# Side-chain substitutions in a minibinder against SarZ

The target, SarZ, an HTH-type transcriptional regulator from Bacillota: MDAFAAQLNGLLVDTFRTILKVEEQMLRDRHTLDLSISEMHLIESVGKGKEEGLTISSIAEDLSISLPSVTVAINKLQAKGYVEKFRGGTDSRMVYVKLTRNGRHVDAMHRRFHEIMVENIARDMDEAEKEALSRGIVRLNAFFRGKLKPEVN

The starting binder, 71 residues long: PSEEEREEERRYQKIAKELMLKFKGILRERLGERWAQLLENAYKDLNEQGFSGKEIIGDLEWLFKTAMSSQ

Modelled complex:
Amino acid sequence: MDAFAAQLNGLLVDTFRTILKVEEQMLRDRHTLDLSISEMHLIESVGKGKEEGLTISSIAEDLSISLPSVTVAINKLQAKGYVEKFRGGTDSRMVYVKLTRNGRHVDAMHRRFHEIMVENIARDMDEAEKEALSRGIVRLNAFFRGKLKPEVN
Amino acid sequence: PSEEEREEERRYQKIAKELMLKFKGILRERLGERWAQLLENAYKDLNEQGFSGKEIIGDLEWLFKTAMSSQ
């Protein structure tokens, strides 16, 4: 493995672990939040539906996890008061999920936390560095998305 | 809500706005205009969504601490 490949491998592993650790610390630092990282990501996904909500299927697709896993997690978040299920539209058998007031509060603050982190990362980069990073991240994202497999039985 | 509760909410909303302006000024001076705008945008969003003044005060304090500690 050449020097670039060895360095990239170490940086990728460390960066992803560190990102998760930073998010865990943010959750622990907020005394009023009793949410896991996965629950935060679920809240973020549900929030994309705004007032119209999202189906369980759309949430599962967005997060690349199984429908049963989303269903269990949504039930837990509903019991915690962050989301609510409802039936809507012309097909009353369609179950939608949207954020409650408390869910919207958590989502809004989580979005602001990420904006702060991105601004810190970008602060000391010139335009060439920003472009190179963006290209690199696009390639990494495409590669790993190609490795994802839907959760099945 | 009671008249006393409404007066208390108005007081907290005033405090929240004053705090936003104070933190915005500090962030602008210490970290730059982008940071000041981030804080102000957060305040506007929280206010437009109808969160209480007490909630917004806590949110602003947390955002300010987070921005300053990232330096």

The site was a helical surface of the target. It had a hydrophobic patch formed by M26, M109, F113 and I116, bordered by R30, R101, R104, H105 and R112, with E115, E119, N120 and R123 toward one end. The binder approached it with helices 2 and 3 and the loop between them.

Every structure here was computed, and every verdict on binding came from a prediction of the interface, with nothing measured. Each variant was made from the best design so far, the template, and compared with it.

## 1. R34Y

The binder's R34, in helix 2, lay against target E119. Replacing it with tyrosine gave a variant predicted to bind more loosely than the template. Y34 still touched E119, but the binder's N41 lost its backbone hydrogen bond to target R112, and its L46 left target M109. Removing a positive charge beside a glutamate may have contributed.

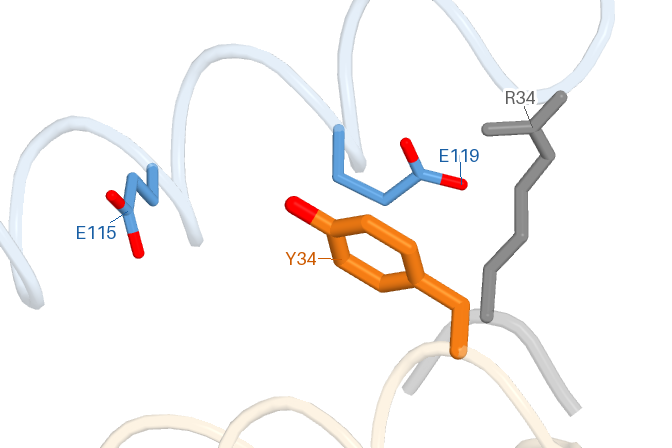
R34Y near target E115 and E119, with the old side chain in gray, the new one in orange and target residues in blue. Throughout, dashed lines are the polar contacts of just the one model drawn; some don't hold up in repeat predictions, and the text doesn't count them.

## 2. T66I

T66, in the binder's helix 3, rested on target F113 and I116. With isoleucine there, predicted binding went up, and the variant became the template. I66 kept the same partners. Both side chains are β-branched, but isoleucine exchanges the hydroxyl for more hydrocarbon, which probably suited these nonpolar neighbours better.

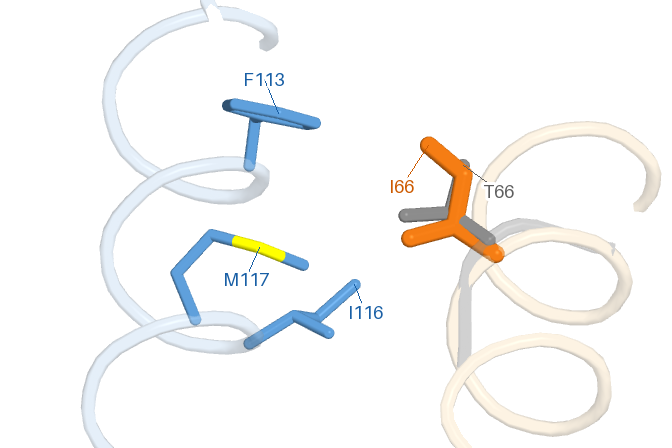
T66I with target F113, I116 and M117.

## 3. D59Q

The binder's D59, in helix 3, formed a salt bridge with target R30, hydrogen-bonded to H105, and packed against H105 and M109. Substituting glutamine greatly destabilized the modelled complex. No reliable binding mode emerged, so there were no new contacts to interpret. Glutamine is both neutral and longer, and either difference could have upset this network.

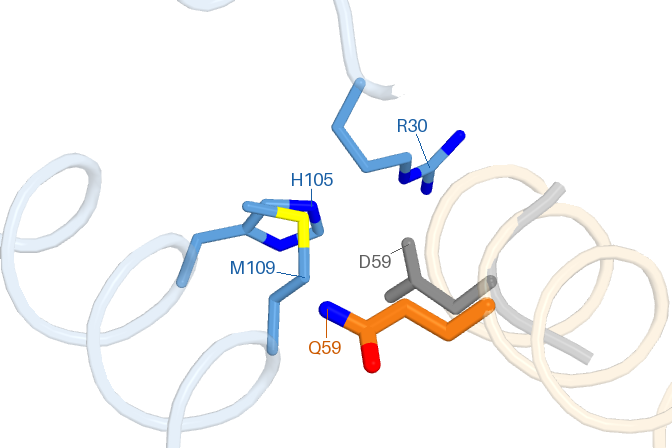
D59Q with target R30, H105 and M109.

## 4. F51T

F51, in the binder's connecting loop, packed against target R101, R104 and H105. Following its replacement by threonine, predicted binding was sharply reduced. T51 only grazed R101 and H105, and new packing elsewhere, of binder L63 on target I116 and binder S70 on target N120, did not compensate. A flat ring can lie along arginine and histidine side chains, and threonine was probably too small to do so.

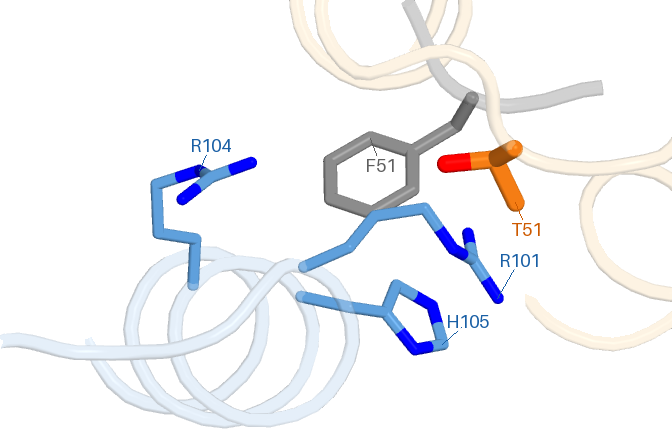
F51T with target R101, R104 and H105.

## 5. D59E

This variant lengthened the binder's D59, the partner of target R30, H105 and M109, by one methylene while keeping its charge. Predicted binding moved steeply downward, and again the binder could not be placed with confidence. Charge alone was therefore not enough. The position seemed to need a carboxylate at the short reach of aspartate.

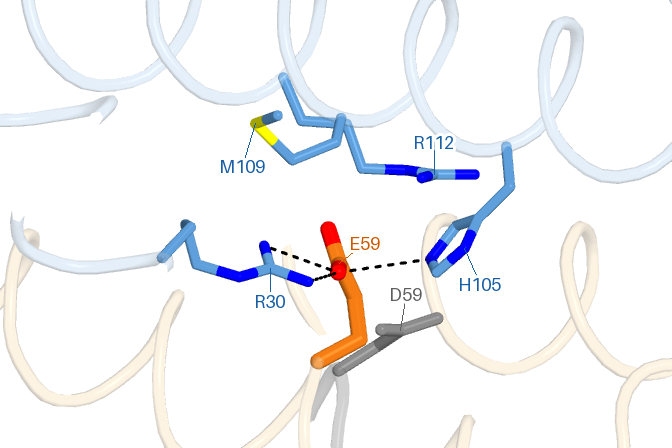
D59E with target R30, H105, M109 and R112.

## 6. L63F

In the template, L63 of the binder's helix 3 sat on target M109. Phenylalanine here seemed to hurt binding in the prediction. The ring packed on target I116 instead of M109. Binder D45 gained a salt bridge to target R111, while binder L38 lost target E115. These shifts suggested that the ring fitted leucine's space poorly and displaced helix 2 as well.

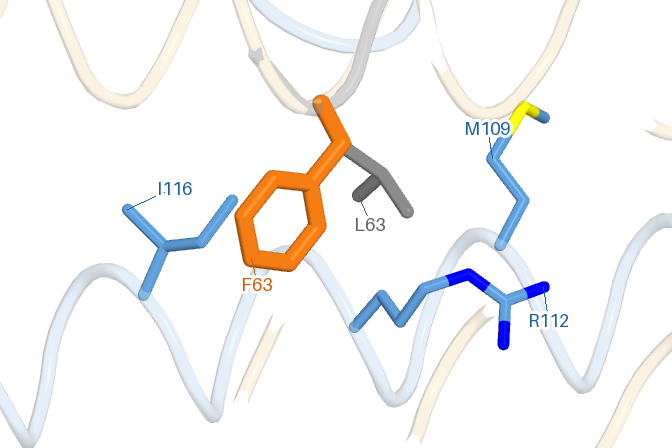
L63F with target M109, R112 and I116.

## 7. N41W

The binder's N41, in helix 2, hydrogen-bonded through its backbone to target R112. The tryptophan variant was predicted to be a far looser binder than the template. W41 made only marginal contact with R112, and the hydrogen bond was gone. The bulky indole may have kept the arginine from approaching the main chain.

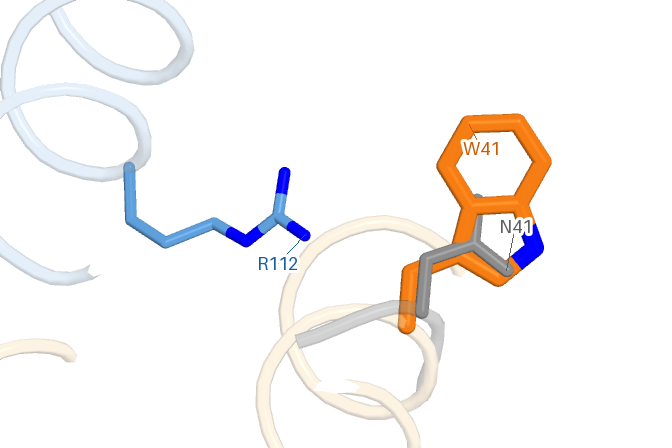
N41W with target R112.

## 8. D45A

One turn along helix 2, the binder's D45 made a salt bridge with the same target R112. When it was cut back to alanine, computed binding went down. A45 hardly reached the arginine, and the backbone hydrogen bond from binder N41 disappeared too. The carboxylate probably held R112 in position for both interactions.

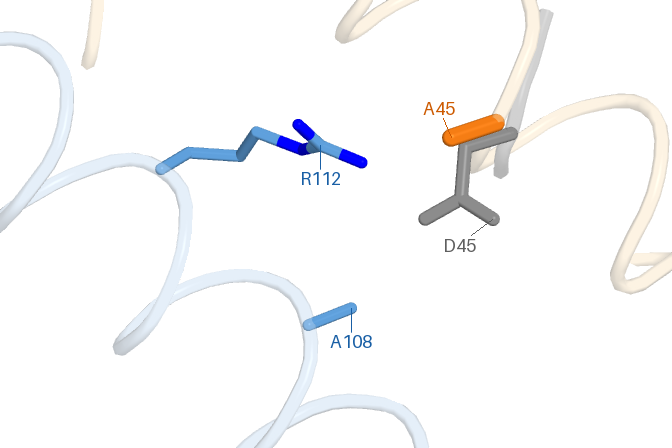
D45A with target A108 and R112.

## 9. N41A

Here alanine replaced the binder's N41, whose link to target R112 ran through the backbone. The substitution destabilized the predicted complex, though less than tryptophan had. A41 retained the hydrogen bond, so the contacts did not explain the loss. Asparagine apparently contributed something beyond that bond.

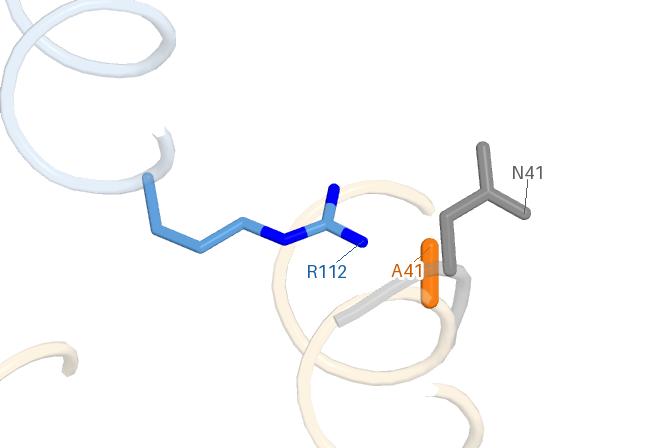
N41A with target R112.

## 10. D45S

The binder's D45, salt-bridged to target R112, was next changed to serine. Predicted binding was reduced. S45 did hydrogen-bond to R112, but a neutral hydroxyl was evidently no match for a carboxylate. Together with the alanine variant, this pointed to the negative charge as the useful feature.

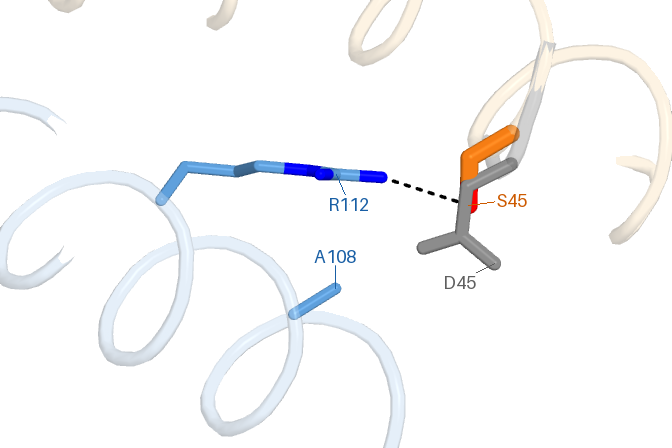
D45S with target A108 and R112.

## 11. I56L

I56, in the binder's helix 3, had no persistent contact with the target. With leucine in its place, the predicted trend in binding was upward, and this variant became the template, retaining I66. L56 made no persistent contact either, leaving the gain unexplained by the interface. Leucine generally favors helices more than isoleucine does, so an effect on the binder's own fold was one possibility.

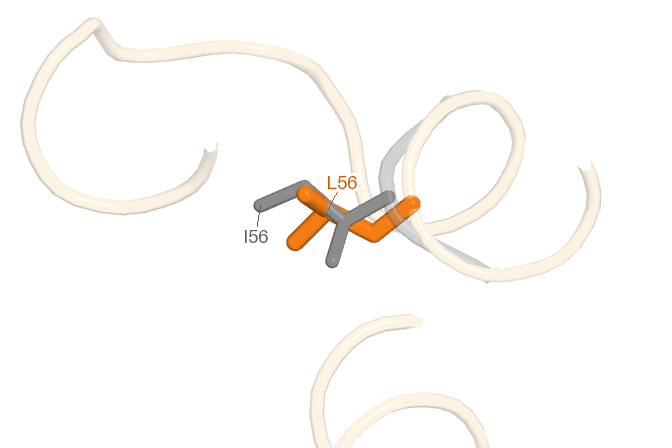
I56L, with no target residue close enough to be drawn.

## 12. D59Y

Tyrosine was then placed at the binder's position 59, where aspartate engaged target R30, H105 and M109. It appeared to damage predicted binding severely, and no trustworthy arrangement of the complex was found. Glutamine, glutamate and tyrosine differ widely in chemistry but are all larger than aspartate, consistent with a spot that had little room to spare.

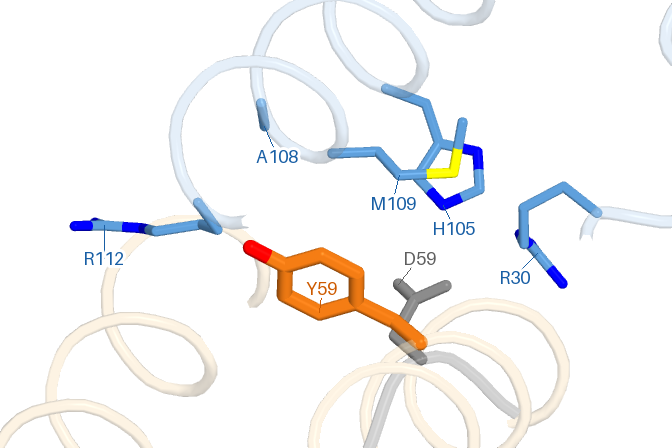
D59Y with target R30, H105, A108, M109 and R112.

## 13. L63V

The binder's L63, resting on target M109, was shortened to valine. The result was predicted to bind much more weakly than the template. V63 scarcely reached M109 or I116, and neighbouring binder W62 lost contact with target D29. The salt bridge from binder D45 to target R111 appeared again, as with phenylalanine, and again accompanied a loss. Leucine seemed to have the reach and shape that both alternatives lacked.

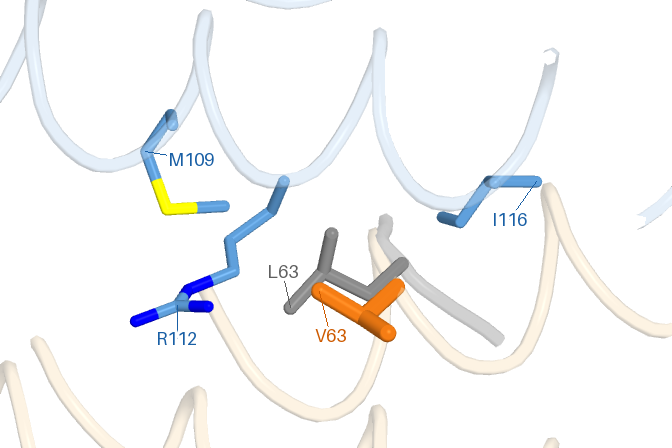
L63V with target M109, R112 and I116.

## 14. W35Y

W35, in the binder's helix 2, now packed against target E119, N120 and R123. Once it was changed to tyrosine, predicted binding rose, and the variant became the template, with I66 and L56 carried along. Y35 preserved that packing and added hydrogen bonds to both the side chain and the backbone of N120. A phenol probably suited this polar end of the site because it offered an aromatic face with a hydroxyl that can both donate and accept.

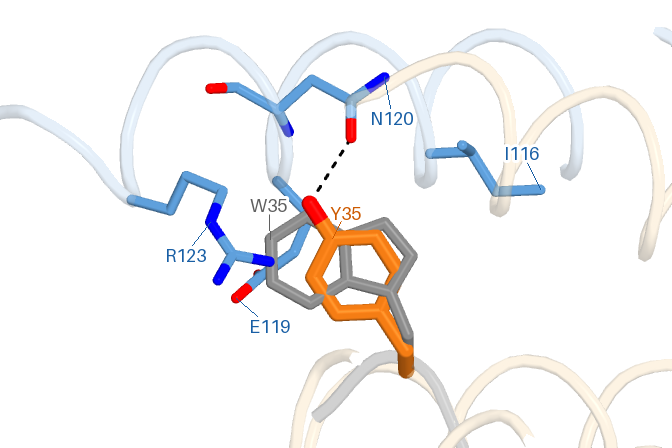
W35Y with target I116, E119, N120 and R123.

## 15. F51W

The binder's F51, lying against target R101, R104 and H105, was enlarged to tryptophan. This strongly destabilized the computed complex. W51 kept R104 and H105 but lost R101. Binder A67 gained contact with target I116, while binder L46, E55 and W62 lost their packing on target M109, H105 and D29, respectively. The larger ring may have shifted the whole binder. With threonine also disfavored, the position seemed to select for phenylalanine's size and shape.

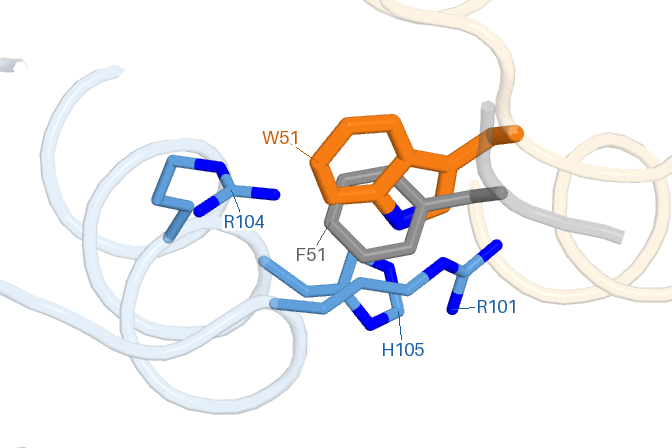
F51W with target R101, R104 and H105.

## 16. E55Q

The binder's E55, in helix 3, formed a salt bridge with target R101 and packed against H105. After substitution by glutamine, predicted binding was weaker. Q55 lost the bridge and only brushed H105, and binder W62 left target D29. A new backbone hydrogen bond from binder G50 to target R101 and a salt bridge from binder K65 to target D29 did not make up the difference. Since glutamine is about the size of glutamate, the missing charge was the likely cause.

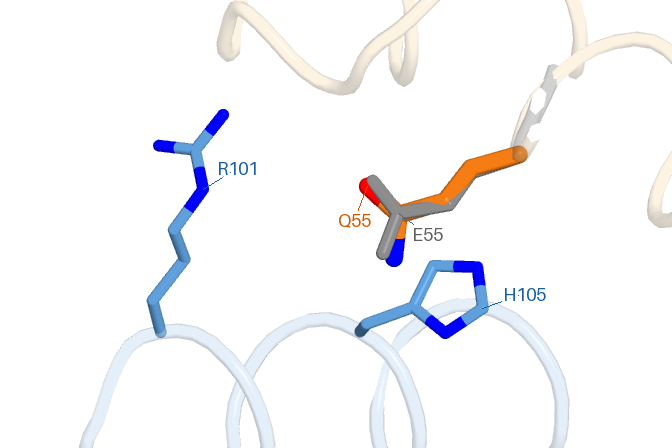
E55Q with target R101 and H105.

## The resulting design

The best design was variant 14, carrying W35Y, I56L and T66I. It had a confidently modelled interface and was predicted to bind far better than the starting binder.

Its sequence: PSEEEREEERRYQKIAKELMLKFKGILRERLGERYAQLLENAYKDLNEQGFSGKELIGDLEWLFKIAMSSQ

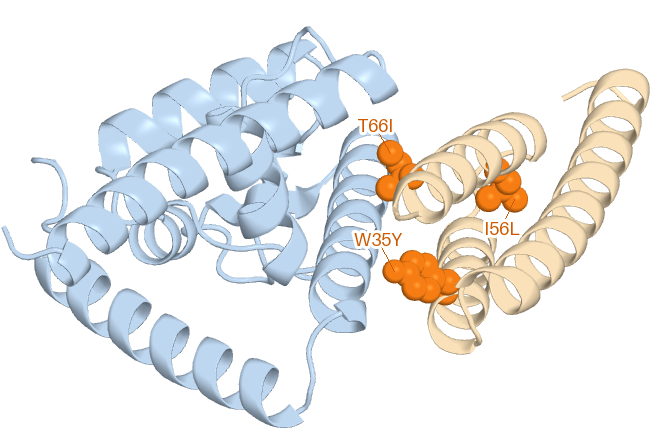
The whole final complex, with the target in pale blue, the binder in pale orange and the side chains that differ from the start as orange spheres.

## What the predictions favored

Over the target's hydrophobic patch, the predictions favored closely fitted nonpolar side chains: binder L63 against M109, R112 and I116, and binder I66 against F113 and I116. Binder W62 and L46 also covered this patch but were never varied.

Along the target's basic border, they favored acids: binder D59 for R30 and H105, binder D45 for R112, and binder E55 for R101. Binder F51 was the preferred cover for target R101, R104 and H105, and asparagine did best at binder position 41, beside target R112. At the polar end, they favored binder Y35 for hydrogen bonding to target N120, and binder R34, which formed a salt bridge with target E119 in the final model. Away from the interface, leucine was preferred at binder position 56.

The predictions argued against neutralizing the binder's charged contacts, lengthening D59 even with its charge intact, adding bulk at position 41, and making F51 or L63 either larger or smaller.